# A three-helix minibinder against an ArsR-type helix-turn-helix protein

Target, an HTH arsR-type domain-containing protein from Hyphomicrobiales: MPSPAPDIEIAALGPAEIRSAAEVFKGLGHDGRLAALAFLADGEKSVGDICDHLHLNQPATSQILAALRASRLVAFRRDGKNVLYQLAAPELADLIRIAGRLKF

Starting binder, 76 residues: MTLKERFQAGLERADDNGDEEASAILAEAIEVAEDYEENPGSVSEETEEQYRENLAAFADALDAFLERVARSGGSQ

The site spans a helix and neighbouring strands of the target. On the strands, target Phe76 meets binder Glu21, Ala24 and Ile25, while target Arg78 forms a salt bridge with binder Asp15. In the middle, binder Glu28 engages target Ser62, Arg69 and Tyr85. The target's helix presents Gln58, Pro59 and Gln63 to the binder's second and third helices.

All structures and binding effects here are computed rather than measured, and may be mistaken. Residues belong to the binder unless marked as the target's.

## The central helix and its flanks

The first candidate changes Glu31 to Lys, and predicted binding is greatly reduced. Glu31 grazes target Val47, Gln58 and Lys81; with lysine, the binder cannot be placed reliably. Repulsion from target Lys81 is a plausible cause.

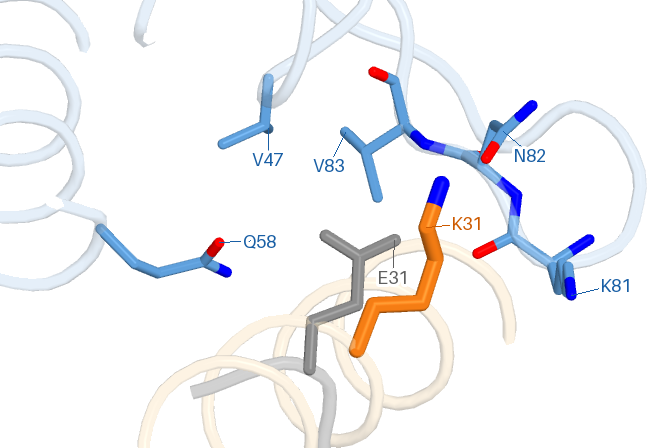
Glu31 to Lys, overlaid on the earlier pose, with the old side chain gray, the new orange, and target Val47, Gln58 and Lys81 blue. Here and below, any dashes link polar atoms that lie close in one sampled model; the text goes by what most predictions agree on, which may be fewer bonds.

Leu11 to Ala with Tyr51 to Phe is predicted to be very harmful. Leu11 rests against target Arg78 and Tyr51 against target Pro59, but the candidate has no dependable pose. Either the shortened side chain or the missing hydroxyl could be responsible.

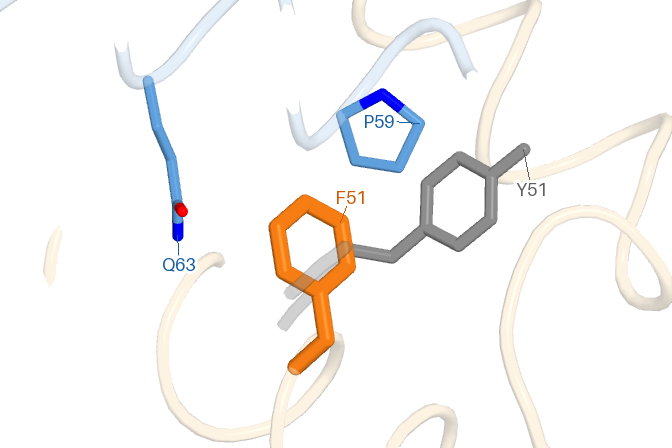
Tyr51 to Phe, overlaid on the earlier pose, beside target Pro59 and Gln63.

Combining Glu21 to Met, Ser23 to Tyr, Val32 to Gln and Gln50 to Ser sharply reduces predicted binding. Tyr23 reaches target Arg78 and Val83, and Gln32 hydrogen-bonds to target Ser62. However, Leu11, Ala24 and Ile25 lose their contacts with target Arg78, Arg77 and Phe76, respectively. The new interactions may come at the cost of the fit along the strands.

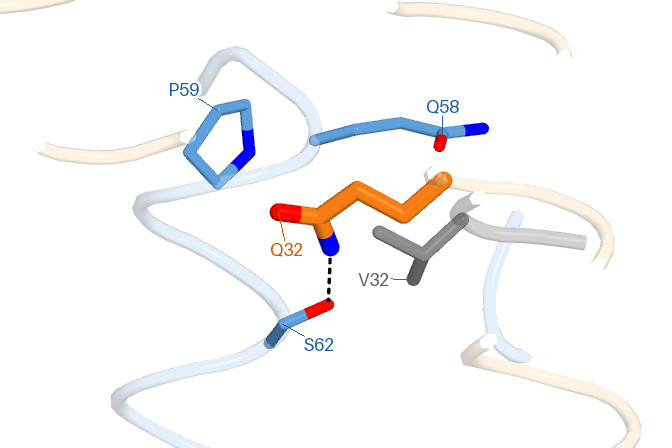
Val32 to Gln, with target Gln58, Pro59 and Ser62.

Glu21 to Ile, Asp35 to Val, Tyr51 to Asn and Glu53 to Arg are together predicted to be very harmful. The original residues meet target Phe76, Gln58, Pro59 and Gln63, respectively, the last through a hydrogen bond. With no reliable complex to inspect, the cause stays open.

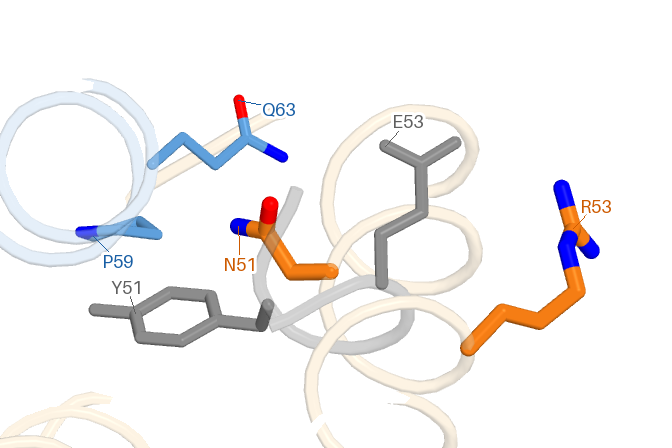
Tyr51 to Asn and Glu53 to Arg, overlaid on the earlier pose, near target Pro59 and Gln63.

With Glu31 to Leu and Pro40 to Arg, predicted binding is improved, and this candidate becomes the running best. Leu31 makes a backbone hydrogen bond with target Gln58, Ala24 gains contact with target Arg78, and Asn54 bonds to the backbone of target Pro59. Leucine may suit the neighbourhood of target Val47 better than a charged group does. Arg40 lies in a loop without steady target contact, although its contribution cannot be separated out.

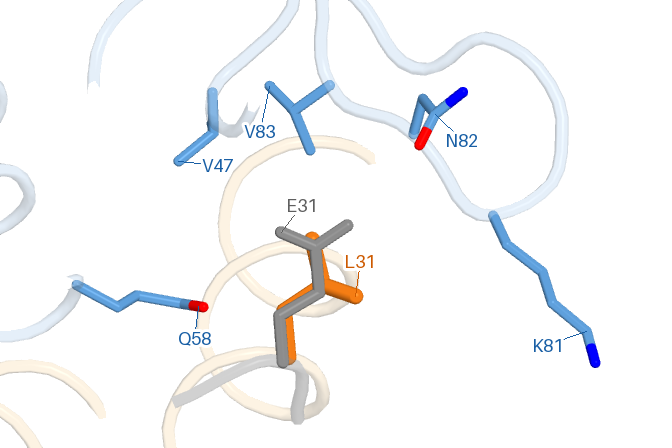
Glu31 to Leu, among target Val47, Gln58 and Lys81.

A candidate carrying Ser23 to Leu, Ile25 to Met, Asp35 to Met and Gln50 to Glu has greatly reduced predicted binding. The mutations alter side chains that meet target Phe76 and Gln58 and put a charge near target Pro59 and Ala60. Any of these might disturb the fit, but the pose is too uncertain to tell.

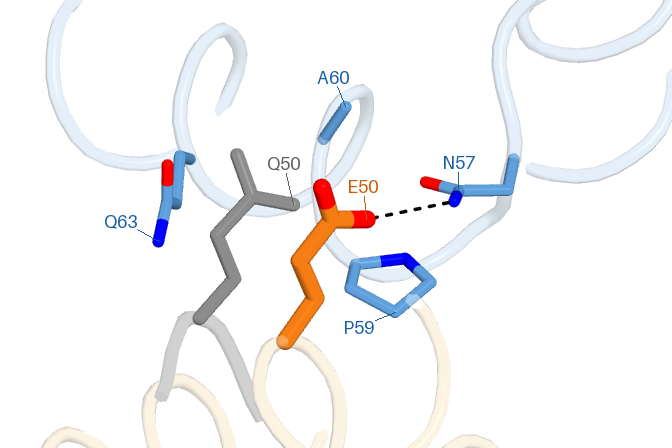
Gln50 to Glu, near target Asn57, Pro59, Ala60 and Gln63.

Asp15 to Pro, Ser23 to Asn, Leu31 to Val and Tyr51 to Phe are jointly predicted to be very harmful. No trustworthy pose emerges. Proline cannot keep the salt bridge to target Arg78 and may distort the first helix, though the other mutations could also contribute.

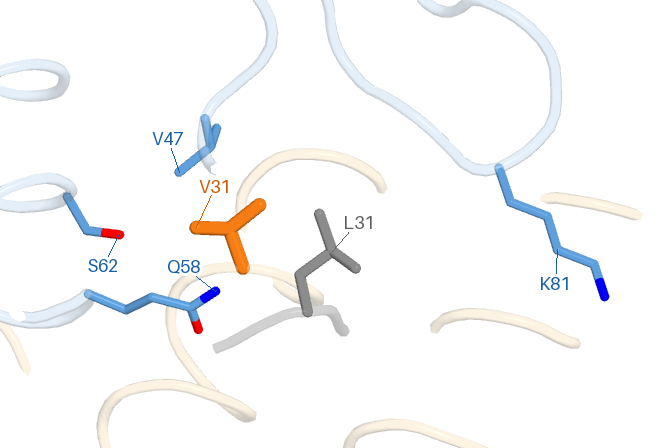
Leu31 to Val, with target Val47, Gln58, Ser62 and Lys81.

Changing Leu31 to Met and Arg40 to Pro reduces predicted binding. Met31 leans on target Val47, but the backbone hydrogen bond with target Gln58 disappears. That may be a poor exchange, or the loop residue may matter indirectly.

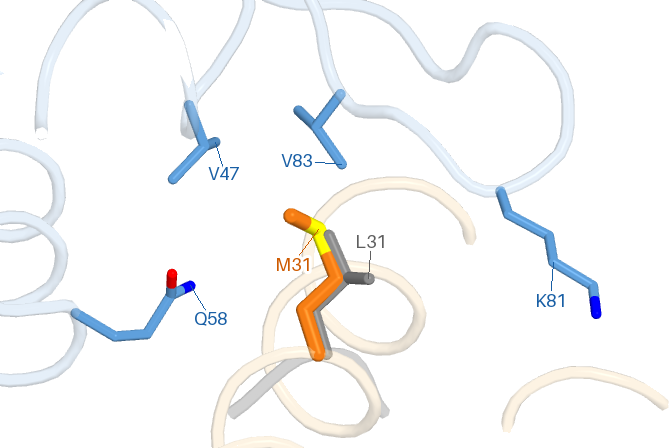
Leu31 to Met, beside target Val47, Gln58, Lys81 and Val83.

## Around target Gln58 and Pro59

Asp35 to Ser is predicted to be harmless, and the running best stays as it is. Both side chains lie against target Gln58, suggesting that this contact does not need a negative charge.

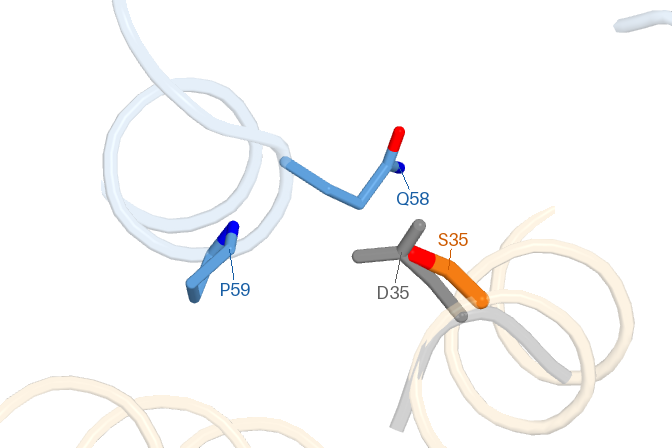
Asp35 to Ser, next to target Gln58 and Pro59.

Asp35 to Ser, Gln50 to Leu, Ala57 to Asp and Gly74 to Leu are together predicted to be helpful, and all four enter the running best. Where Gln50 only brushes the surface, Leu50 settles against target Pro59 and Ala60. Covering these nonpolar side chains is the likeliest explanation, since Ser35 alone is neutral and positions 57 and 74 make no lasting target contact. Leu50 is not tested by itself, however.

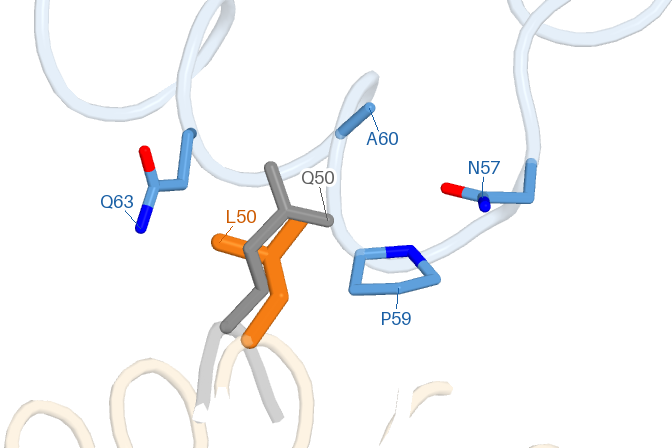
Gln50 to Leu, facing target Asn57, Pro59, Ala60 and Gln63.

Asn54 to Val improves predicted binding and is carried forward. Valine keeps the contact with target Pro59 and adds packing against target Gln63. Here the gain belongs to one mutation, probably because a compact nonpolar side chain covers the proline ring without the cost of stripping water from an amide.

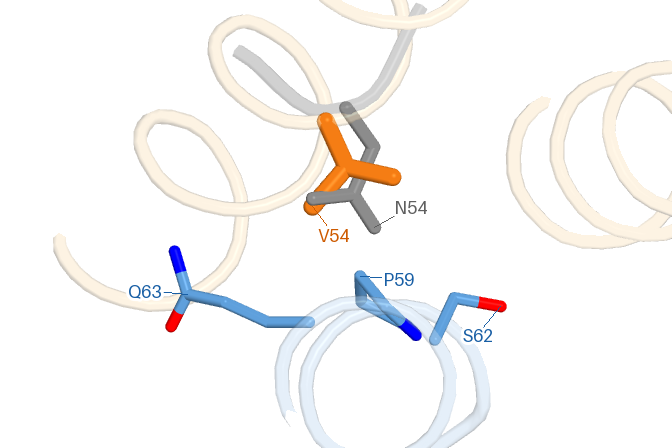
Asn54 to Val, with target Pro59, Ser62 and Gln63.

## The strand surface

When Ala24 changes to Ile, predicted binding is reduced. Alanine fits against target Phe76, Arg77 and Arg78; isoleucine trades the last of these for target Val83. Glu21 also loses target Phe76, and Glu28 loses target Val47. The bulkier side chain seems to shift the second helix from its seat.

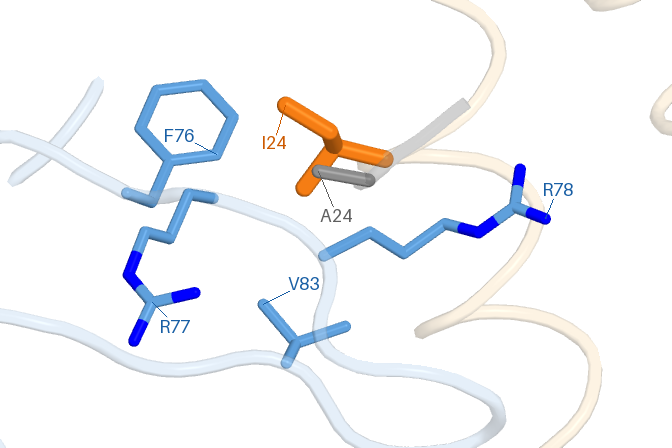
Ala24 to Ile, against target Phe76, Arg77, Arg78 and Val83.

## The binder's third helix and its neighbours

Arg40 to Pro with Val54 to Asn is predicted to be very harmful. Asn54 retains target Pro59 but gives up the packing against target Gln63, while Leu50 loses target Ala60 and Glu28 loses target Val47. This agrees with the earlier preference for valine, although the loop mutation may add to the loss.

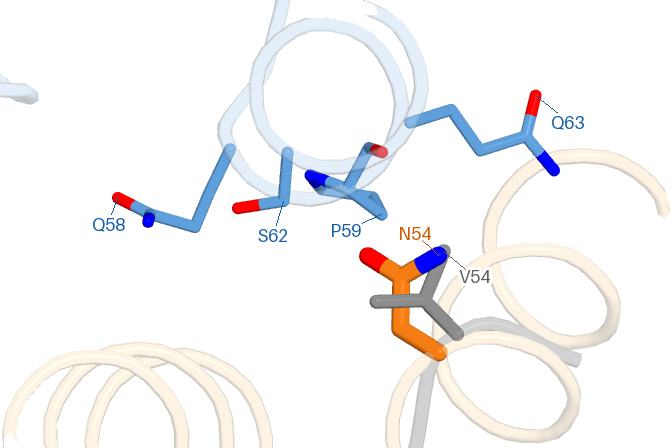
Val54 to Asn, near target Gln58, Pro59, Ser62 and Gln63.

Pairing Leu50 to Lys with Tyr51 to Phe greatly reduces predicted binding. Both original residues cover target Pro59, and the candidate finds no convincing placement. A charge probably suits this patch poorly, but every candidate containing Phe51 fares badly, so lysine cannot take sole blame.

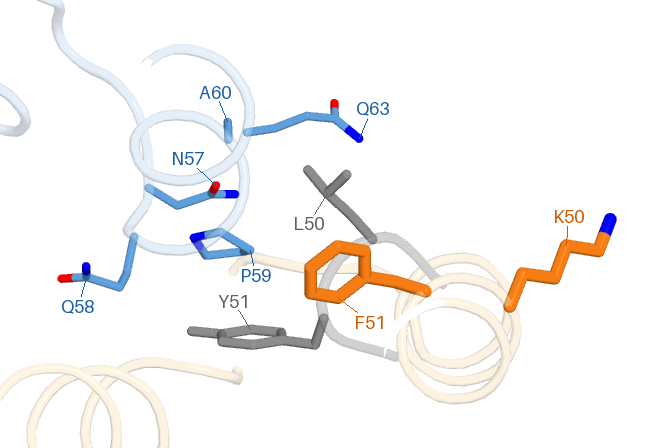
Leu50 to Lys and Tyr51 to Phe, overlaid on the earlier pose, with target Pro59, Ala60 and Gln63.

With Glu34 to Asp, Thr47 to Val, Val54 to Asn and Ala56 to Glu, predicted binding is sharply reduced. Positions 34 and 56 have no steady partner, and Val47 only skims target Asn57 and Pro59. Position 54 again loses its packing against target Gln63, and Glu28 again loses target Val47, making Asn54 the leading suspect.

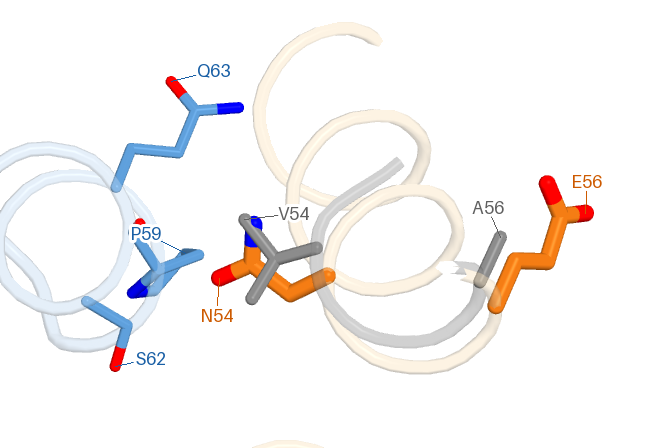
Val54 to Asn and Ala56 to Glu, with target Pro59, Ser62 and Gln63.

Leu31 to Phe plus Leu50 to Ile is predicted to be very harmful. Phe31 presses against target Gln58, which Leu31 touches only lightly in the running best. Ile50 keeps target Pro59 and Gln63 but misses target Ala60, and Glu28 parts from target Val47. Both replacements are hydrophobic, so size or branching is the probable difficulty.

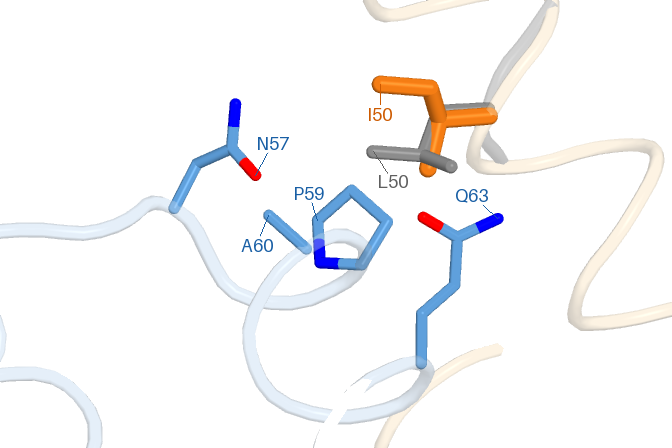
Leu50 to Ile, beside target Asn57, Pro59, Ala60 and Gln63.

## The polar centre

Changing Asp15 to Glu and Glu28 to Asn greatly reduces predicted binding. Glu15 preserves the salt bridge to target Arg78. Asn28, shorter and uncharged, keeps a hydrogen bond to target Tyr85 but loses the one to target Ser62 and the salt bridge to target Arg69. Ala24 and Val32 also lose target Arg78 and Gln58, respectively. The broken network at position 28 is the likelier cause.

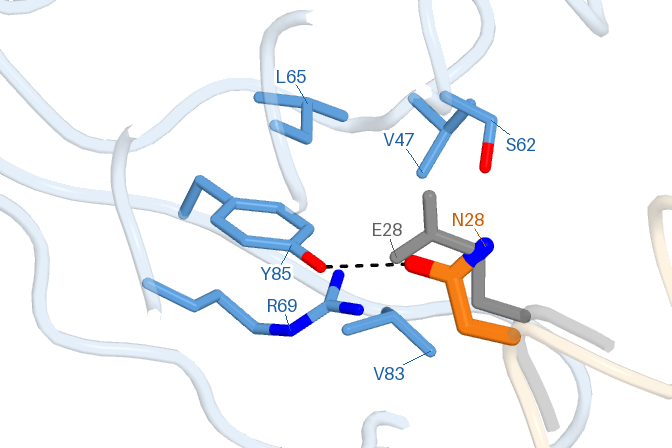
Glu28 to Asn, among target Val47, Ser62, Arg69 and Tyr85.

## The whole interface

The overall best design is the candidate that introduces Val54. It also carries Leu31, Ser35, Arg40, Leu50, Asp57 and Leu74. Its predicted binding is greatly improved over the start, and its interface is modelled with confidence.

Final binder: MTLKERFQAGLERADDNGDEEASAILAEAILVAESYEENRGSVSEETEELYREVLADFADALDAFLERVARSGLSQ

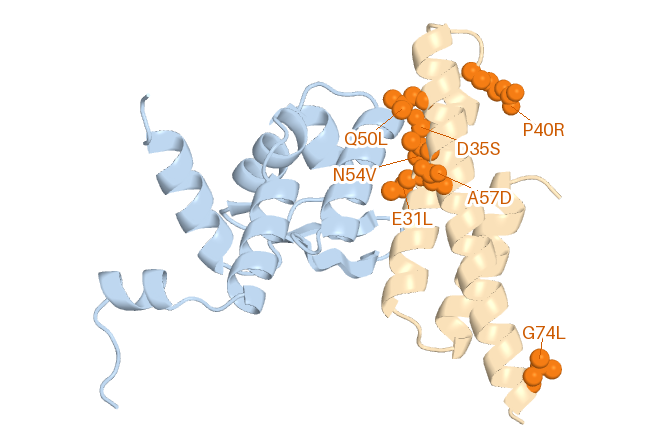
The final complex, with the target pale blue, the binder pale orange and side chains that differ from the start as orange spheres.

The predictions favor a polar centre flanked by closely fitted packing. Position 28 appears to need a long acidic side chain to reach target Ser62, Arg69 and Tyr85, while an acid at position 15 pairs with target Arg78. Along the strands, a small residue at position 24 is preferred, with Leu11, Glu21, Ile25 and Ala27 completing the contacts to target Phe76 and Arg78.

Around target Pro59, the favored arrangement is valine at position 54, the best-isolated gain, with leucine at 50 and tyrosine at 51. Near target Gln58, it is leucine at 31, valine at 32 and either serine or aspartate at 35.

The predictions argue directly against lysine at position 31, isoleucine at 24 and asparagine at 54. On the less certain evidence of combined mutations, they also discourage shortening and neutralizing Glu28, putting an aromatic ring at 31, placing a charge at 50 or replacing Tyr51.